# Mutating an antibody Fv against a CHC2-type zinc finger protein

The target was a bacterial zinc finger CHC2-type domain-containing protein.

Target sequence: MARIPDDELTRLKTDISLVRLVEGSGVVLNKHAKDYLGRCPFHDDRTPSLVISPESNLWHCLGACGTGGSVIDWVMKIQGG

Starting Fv, numbered sequentially along each chain: VH: QVQLVQSGAEVKKPGSSVKVSCKASGGSDSHNIISWVRQAPGQGLEWMGGIHIRYDITNYAQKFQGRVTITADESTSTAYMELSSLRSEDTAVYYCARLNMEHNAFAFWGQGTLVTVSS VL: DIQMTQSPSSLSASVGDRVTITCRASQSIIYGLNWYQQKPGKAPKLLIYAASSLQSGVPSRFSGSGSGTDFTLTISSLQPEDFATYYCQQKYDAPYTFGQGTKVEIK

Backbone model:
């Protein structure tokens, strides 16, 4: 994967809506308080374990894959498994 | 600034249970994801499980499934770890740690709670 | 489970030395490789996240590198406060696993 300059990386993390990106990946999100919860696409998730924070534009799966991060990490996880 | 304060040291007999608390304070509280990590004397670090305090979503390492229960009280920003059927090999320092979601790393740690299991 | 194997288990070094610690994962890690420092009687302290990113407040003599299965923590010029045990951790797949640790001692 090509290296992304630090200033462009920061722009991607702030300018791309994670909620929209995750929904565009086919994940159904439901709002809970300030956040969104959904089924994590990275493991066989029978109960919602994926938490999306629109305020911080970050995600975390509290299920079997157990990882998270920014929009960049979402793309990396989708692409590399 | 985030601080994690744990309950005090405990001495327990085999077969009993222990419950350790971890109170998170300071900083932004929107994403309190707390993990429990233990360290037996002279040994390395072992992740036991974690919880999202607000949404009460838990995950446990399979090694501890059935003996560990992690709970939370959002109103006090406190997580609890209870370990049952204690054995001498459960003697360890038990740490809580808070996830930095952006870095996907444990950036904040409690001071540790020594649990000694002796007959 | 992804096993993390550190090498060496311990080393002796002098102030000013360049120290290199390696960490090998039992399967490829796309991201989520972290390094921690722990001093006796203290909680671990995050040094490096995402394999090579320096945590805020950590001196620039610490650096991380690597990808896939092979990762390295380097201390460019060892200082007296750097004598500690170092742990790698994968946080790519649960359960999150740590290496067995590398103790850095005064020669």
């Amino acid at each position: 994967m090509a290296r992304i300059p630090d200033d462009e990386l920061t722009r991607l993390k702030t300018d791309i809506s994670l909620v929209r990106l995750v929904e565009g990946s086919g994940v159904v999100l439901n709002k809970h308080a300030k956040d969104y919860l959904g089924r994590c696409p990275f493991h066989d998730d029978r109960t919602p374990s994926l938490v999306i924070s629109p305020e911080s534009n970050l995600w975390h799966c509290l299920g079997a894959c157990g990882t998270g991060g920014s929009v960049i990490d979402w793309v990396m996880k989708i692409q590399g498994g | 600034q985030v601080q994690l304060v744990q309950s005090g040291a405990e001495v327990k007999k085999p077969g009993s249970s222990v419950k350790v608390s971890c109170k998170a304070s300071g900083g932004s509280d929107s994403h309190n994801i707390i993990s429990w990590v233990r360290q037996a004397p002279g040994q390395g670090l072992e992740w036991m499980g974690g919880i999202h305090i607000r949404y009460d979503i838990t995950n446990y390492a399979q090694k501890f499934q059935g003996r560990v229960t992690i709970t939370a009280d959002e109103s006090t920003s406190t997580a609890y770890m209870e370990l049952s059927s204690l054995r001498s090999e459960d003697t360890a320092v038990y740490y809580c740690a808070r996830l930095n979601m952006e870095h996907n790393a444990f950036a904040f740690w409690g001071q540790g709670t020594l649990v000694t299991v002796s007959s | 489970d992804i096993q993390m194997t550190q090498s060496p288990s311990s080393l002796s070094a002098s102030v000013g030395d360049r120290v290199t610690i390696t960490c090998r994962a039992s399967q490829s890690i796309i991201y989520g490789l972290n390094w921690y420092q722990q001093k006796p009687g203290k909680a671990p302290k995050l040094l490096i996240y995402a394999a090579s990113s320096l945590q805020s407040g950590v001196p620039s003599r610490f650096s991380g590198s690597g990808s896939g299965t092979d990762f390295t923590l380097t201390i460019s010029s060892l200082q007296p406060e750097d004598f500690a045990t170092y742990y790698c951790q994968q946080k790519y797949d649960a359960p999150y696993t740590f290496g067995q640790g590398t103790k850095v001692e005064i020669k």

All structures and binding outcomes here are computational predictions, not assay measurements.

## Round 1

Following heavy-chain I33L + Y55K, the complex showed severely impaired predicted binding, and the starting design remained the parent. Ile33 had rested against target His60 and Leu62. Tyr55 had covered target Asp35, Leu37 and Val51, hydrogen bonding to Asp35 and the His32 backbone. The variant could not be placed reliably on the target. Lysine might complement Asp35 in charge, but it lacks a ring to cover that patch, and either mutation could have been responsible.

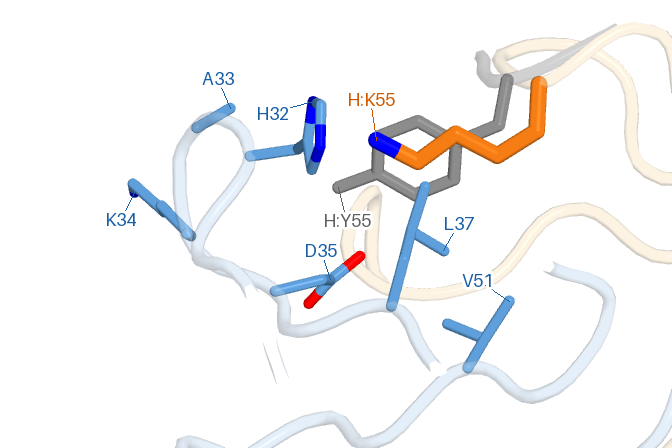
Heavy-chain Y55K near target His32, Asp35, Leu37 and Val51, with the old side chain gray, the new one orange and target residues blue. The close-ups each come from a single predicted structure, whose polar contacts are dashed; some don't hold up in repeat predictions, and the text doesn't count them.

## Round 2

Consider heavy-chain H31Y + N104S. Relative to the parent, predicted affinity was greatly lowered. His31 had touched target Ser53, while Asn104, in CDR-H3, had hydrogen bonded to target Thr67 and lain against Gly68. Again no trustworthy binding geometry emerged. Tyrosine may have been too bulky, or serine too short to reach Thr67.

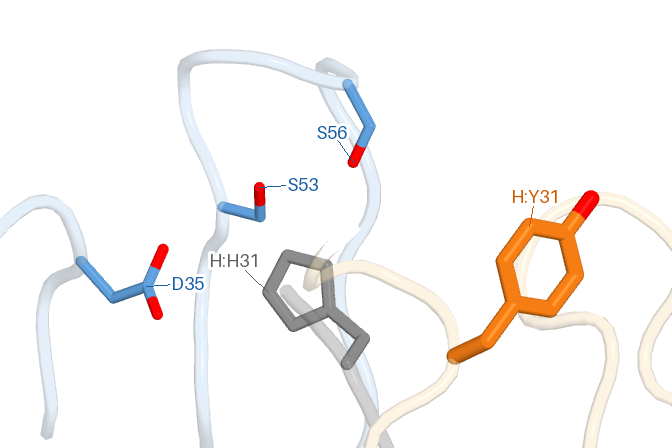
Heavy-chain H31Y near target Asp35, Ser53 and Ser56.

## Round 3

Given heavy-chain D29T + H31N, the binder would likely bind about as well as the parent, which was kept. Position 29 made no consistent target contact as either residue. Asn31 turned a simple contact with target Ser53 into a hydrogen bond, as suits an amide beside a hydroxyl. Elsewhere, heavy-chain Asn59 gained a bond to the target Leu62 backbone, and light-chain Tyr92 stopped leaning on target Lys77.

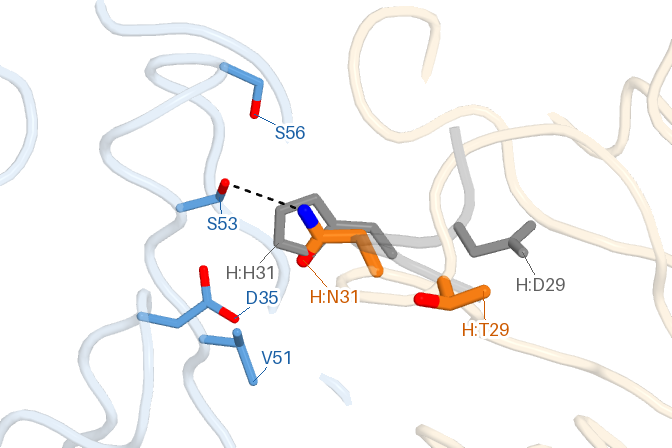
Heavy-chain D29T + H31N with target Asp35, Val51, Ser53 and Ser56.

## Round 4

For the heavy-chain I57W + M101F variant, we expected binding far weaker than the parent's. Ile57, in CDR-H2, had lain against target Ser49 and Leu62, and Met101, in CDR-H3, against target Leu58 and Trp59. The variant's placement was too uncertain to give contacts. Both replacements were hydrophobic, but their rigid rings may not have fitted where aliphatic or flexible side chains had.

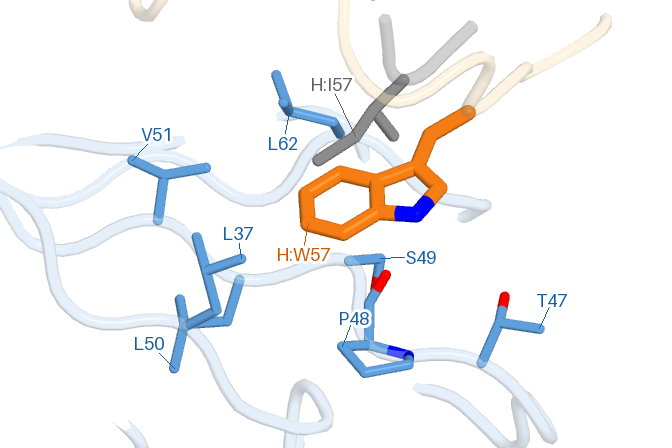
Heavy-chain I57W near target Leu37, Ser49, Val51 and Leu62.

## Round 5

The binder was modified through light-chain Y96W, and its predicted affinity held steady. Like tyrosine, tryptophan at this CDR-L3 position contacted target Gly66 and hydrogen bonded to its backbone. The larger ring also reached target His60, and light-chain Tyr92 gained a backbone bond to target Lys77. These additions brought no clear benefit, so Tyr96 stayed.

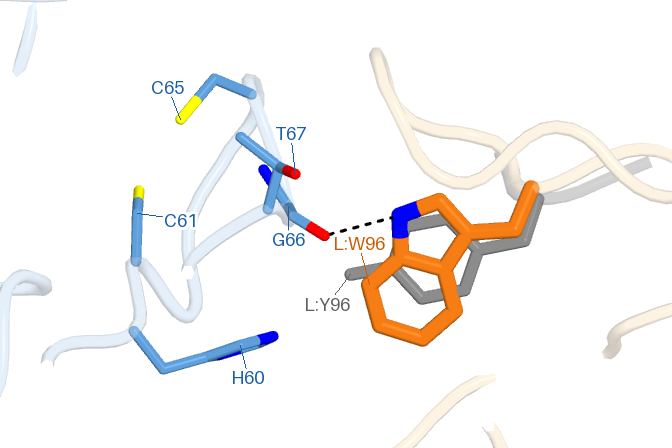
Light-chain Y96W near target His60, Gly66 and Thr67.

## Round 6

Within the binder, heavy-chain T58K increased predicted affinity, and this variant became the parent. Both threonine and lysine only grazed target Leu62. The new contact came from next door, where heavy-chain Ile57 now met target Leu37. Lys58 may have acted indirectly by adjusting CDR-H2, since its own contacts did not explain the gain.

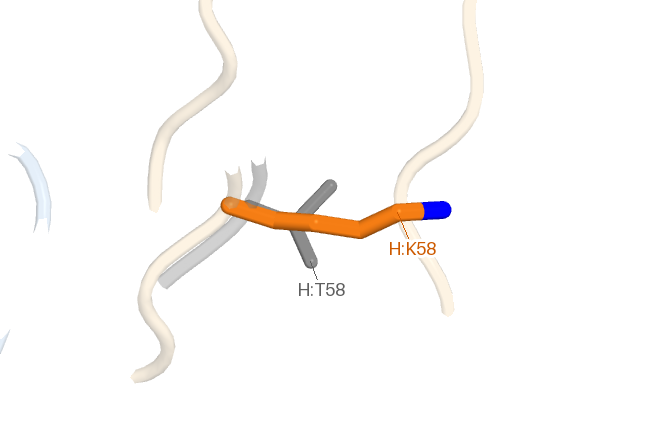
Heavy-chain T58K, with no target residue close enough to be drawn.

## Round 7

Following heavy-chain L99Y + N104A, modelled binding was heavily impaired. Tyr99 kept leucine's contact with target His60 and added a hydrogen bond to it, but Ala104 lost the bond to target Thr67 and made no lasting contact. In the light chain, Tyr92 gained bonds to target Lys77 and Gly81, while Tyr31 left Lys77 and Lys91 lost its bond to His60. Removing the Asn104 amide was a plausible cause, as was crowding by Tyr99.

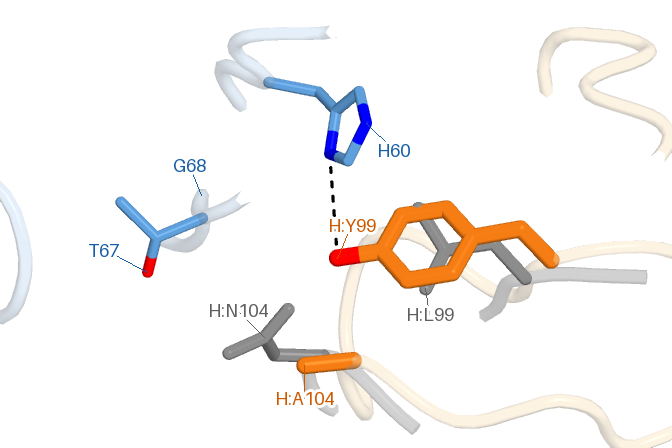
Heavy-chain L99Y + N104A near target His60, Thr67 and Gly68.

## Round 8

Consider heavy-chain H31N + light-chain Y92D. Predicted affinity was raised, and both mutations entered the parent. In the outgoing parent, His31 had touched target Asp35 and Ser53 and hydrogen bonded to the latter; Asn31 bonded to Asp35 instead. Asp92 gave up tyrosine's contact with target Lys77 and merely brushed Cys65, while light-chain Ala94 settled against target Ala64.

Removing the large ring may have let CDR-L3 sit better. H31N had brought no gain in round 3, which hinted at Y92D, but the different backgrounds and partner mutations left the credit unresolved.

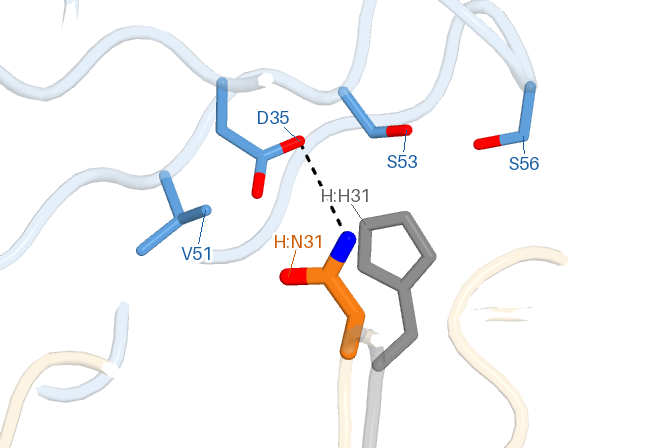
Heavy-chain H31N near target Asp35, Val51, Ser53 and Ser56.

## Round 9

With light-chain D92I + D93Y, the binder would likely bind no differently, so the parent stood. The aspartates had only skimmed the target's Ala64–Cys65 loop. Their replacements approached more of the target, including Lys77, but just as lightly, and light-chain Tyr31 gained contact with target Met76. Neither negative charge therefore seemed essential.

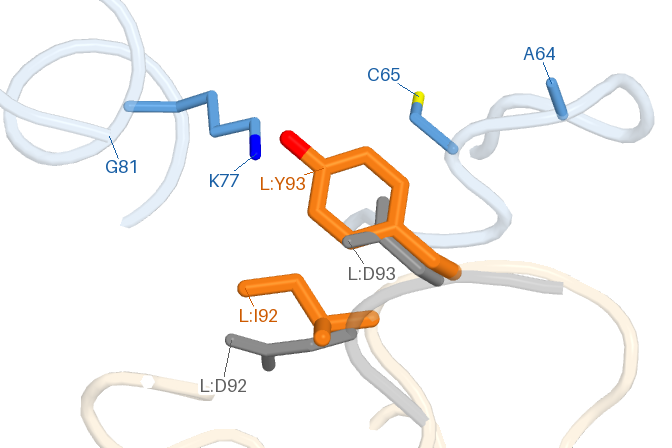
Light-chain D92I + D93Y near target Ala64, Cys65, Lys77 and Gly81.

## Round 10

For heavy-chain Y55H + light-chain D93G, we expected stronger binding than the parent's, and both were carried forward. His55 preserved tyrosine's contacts with target His32, Asp35, Leu37 and Val51 and its hydrogen bond to Asp35, though not the bond to the His32 backbone. Gly93, like aspartate, scarcely met target Ala64 and Cys65. Light-chain Tyr31 gained contact with target Met76, and heavy-chain Asn31 lost its Asp35 bond.

A compact polar ring may suit this partly acidic, partly hydrophobic patch, or glycine may have relaxed CDR-L3. The contacts did not settle which.

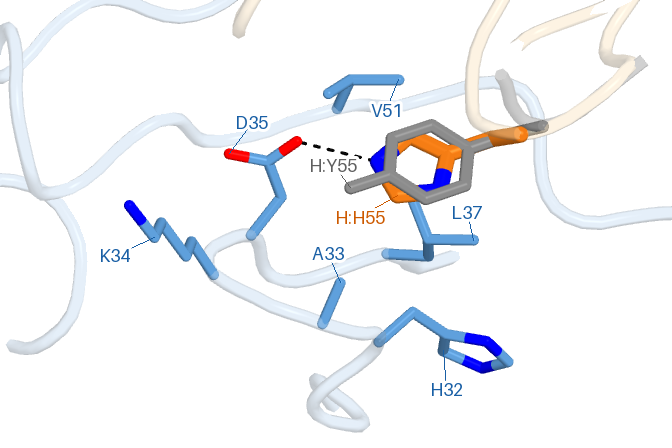
Heavy-chain Y55H near target His32, Asp35, Leu37 and Val51.

## Round 11

The binder was altered through light-chain A94E, and its predicted affinity fell, leaving Ala94 in place. Glutamate retained alanine's contact and backbone hydrogen bond with target Ala64 and also reached Gly63. In the heavy chain, Asn59 gained contact with target Leu62, and Met101 a backbone bond to target Gly69. The added contacts did not account for the decline. One possibility was the cost of stripping water from a carboxylate beside an uncharged loop.

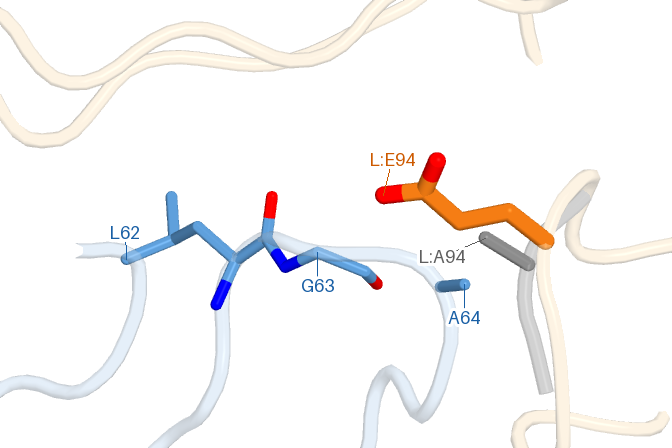
Light-chain A94E near target Leu62, Gly63 and Ala64.

## Round 12

Heavy-chain I57L left predicted affinity essentially unaltered, and Ile57 was retained. Leucine lay against target Leu37 and Leu62 just as isoleucine had, suggesting that this hydrophobic patch accepted either branching pattern at the same size. Heavy-chain Arg54 came near the like charge of target Lys34, with no evident net penalty.

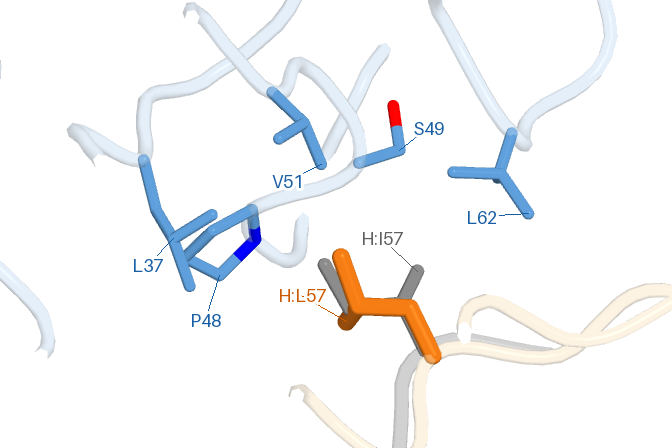
Heavy-chain I57L near target Leu37, Val51 and Leu62.

## Round 13

Following heavy-chain N104L + light-chain D92L, the complex showed impaired predicted binding, and neither mutation was kept. Leu104 touched target Thr67 and Gly68 but could not reproduce asparagine's hydrogen bond to Thr67. Leu92 remained peripheral. Light-chain Tyr96 gained a bond to the target Gly66 backbone, but light-chain Tyr31, Lys91 and Ala94 lost interactions with target Met76, His60 and Ala64, respectively. Since isoleucine had been tolerated at position 92 in round 9, suspicion fell mainly on N104L.

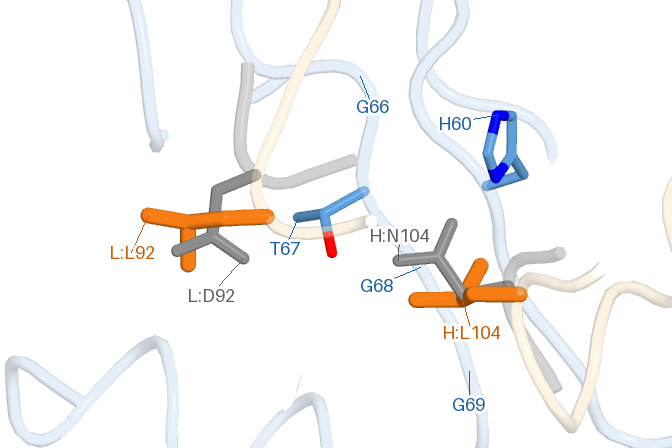
Heavy-chain N104L + light-chain D92L with target His60, Gly66, Thr67 and Gly68.

## Round 14

Consider light-chain K91A. Predicted affinity was neither raised nor lowered, so Lys91 stayed. Alanine gave up hydrogen bonds to target His60 and the Gly66 backbone, keeping only faint contact with Gly66 and Thr67. Heavy-chain Met101 gained contact with His60 and a backbone bond to target Gly69, which may have compensated. Alternatively, lysine's bonds may have been worth little more than those it could make with water.

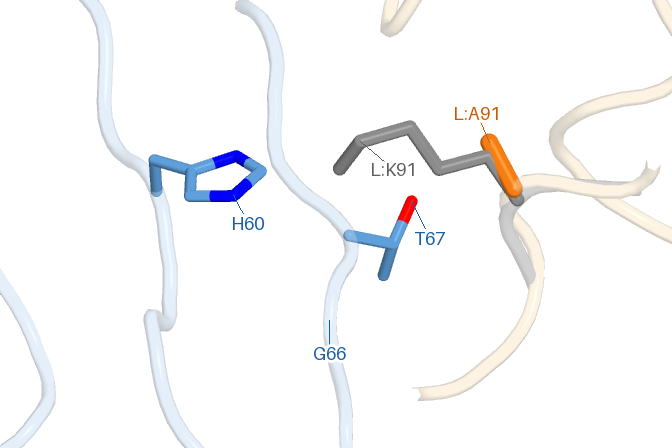
Light-chain K91A near target His60, Gly66 and Thr67.

## Round 15

Given heavy-chain I57A + N59V, the binder would likely bind far worse than the parent. Ala57 lost target Leu37 and hardly reached Leu62. Val59 touched Leu62 but could not make asparagine's hydrogen bond to its backbone. Heavy-chain Met101 gained contact with target His60, but CDR-H2 had surrendered both hydrophobic coverage and a polar anchor, and either loss could have mattered.

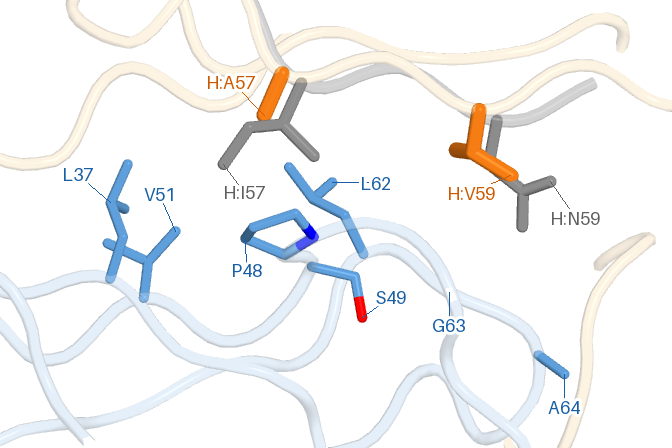
Heavy-chain I57A + N59V near target Leu37, Leu62 and Gly63.

## Round 16

For heavy-chain N104F + light-chain I30V, we expected much weaker binding than the parent's. Phe104 spread across target His60, Thr67 and Gly68 without bonding to Thr67. Heavy-chain Met101 gained contact with His60, but heavy-chain Leu99 and light-chain Lys91 lost theirs, and heavy-chain Glu102 left target Leu58. This suggested that the ring had disturbed its neighbors. The shorter Val30 also loosened contact with target Gly81, so the blame could have been shared.

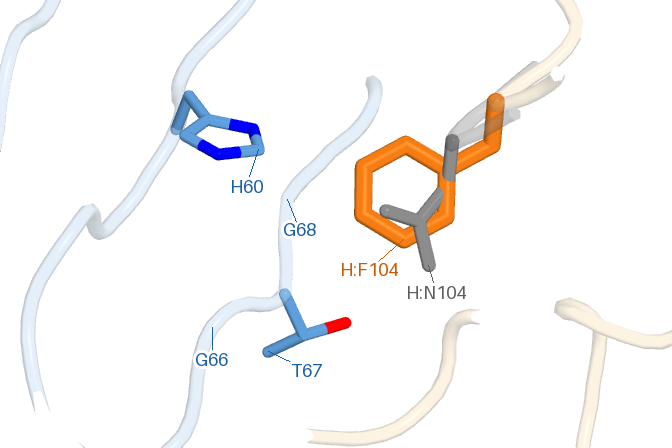
Heavy-chain N104F near target His60, Gly66, Thr67 and Gly68.

## Round 17

Light-chain I30L did not appreciably change predicted affinity, and the parent was kept. Leucine preserved this CDR-L1 position's contact with target Gly81, as might be expected of a side chain the same size. Neighboring light-chain Tyr31 lost contact with target Lys77 at no apparent cost.

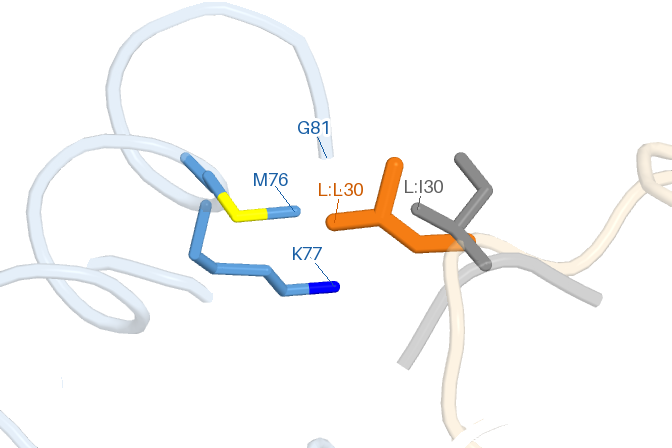
Light-chain I30L near target Met76, Lys77 and Gly81.

## The final design

The best design was the round 10 variant, carrying heavy-chain H31N + Y55H + T58K and light-chain Y92D + D93G. It was predicted to bind far better than the starting Fv, with a confidently modelled interface.

Final sequence: VH: QVQLVQSGAEVKKPGSSVKVSCKASGGSDSNNIISWVRQAPGQGLEWMGGIHIRHDIKNYAQKFQGRVTITADESTSTAYMELSSLRSEDTAVYYCARLNMEHNAFAFWGQGTLVTVSS VL: DIQMTQSPSSLSASVGDRVTITCRASQSIIYGLNWYQQKPGKAPKLLIYAASSLQSGVPSRFSGSGSGTDFTLTISSLQPEDFATYYCQQKDGAPYTFGQGTKVEIK

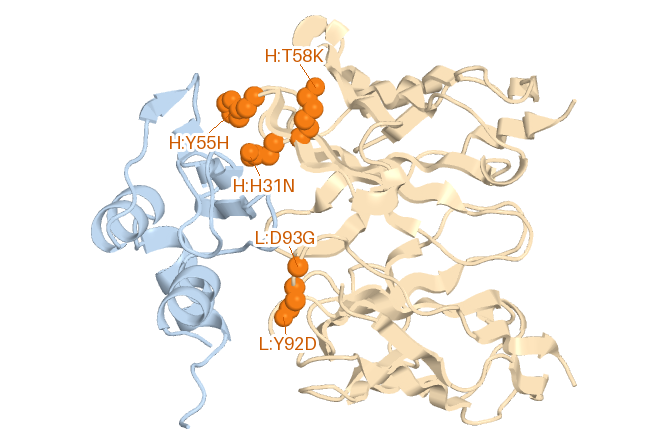
The final complex, with the target pale blue, the binder pale orange and side chains that differ from the start as orange spheres.

## What this target wants from a binder

Over the target's strands, the predictions favored moderately sized side chains from the heavy chain. Position 55 suited a ring able to hydrogen bond to target Asp35 while covering Leu37 and Val51, and position 57 suited isoleucine or leucine against target Leu37 and Leu62. Heavy-chain Ile33, His52, Leu99 and Met101 covered target Val51, Leu58, Trp59, His60 and Leu62, though none was tested alone. Lysine was favored over threonine at heavy-chain position 58, apparently indirectly.

Polar heavy-chain residues completed this surface: Ser30 bonded to target Glu55, Asn31 to Ser53 and Asn59 to the Leu62 backbone, while Arg54 formed a salt bridge with Asp35. The predictions also favored keeping heavy-chain Asn104 against target Thr67. Every variant replacing it fared worse, although each carried a second mutation.

In the light chain, the predictions favored alanine over glutamate at position 94 beside target Ala64, and either tyrosine or tryptophan at 96 against target Gly66. Tyr31 lay against target Met76 and Lys77, with isoleucine or leucine acceptable at position 30. Positions 91 to 93 were comparatively forgiving.

Beyond light-chain Glu94, the changes to avoid came from paired mutations and are less certain: large aromatics at heavy-chain 31, 57, 99, 101 or 104, lysine at 55, and loss of bulk at 57 or of the amide at 59. Extra contacts alone were a poor guide to predicted binding.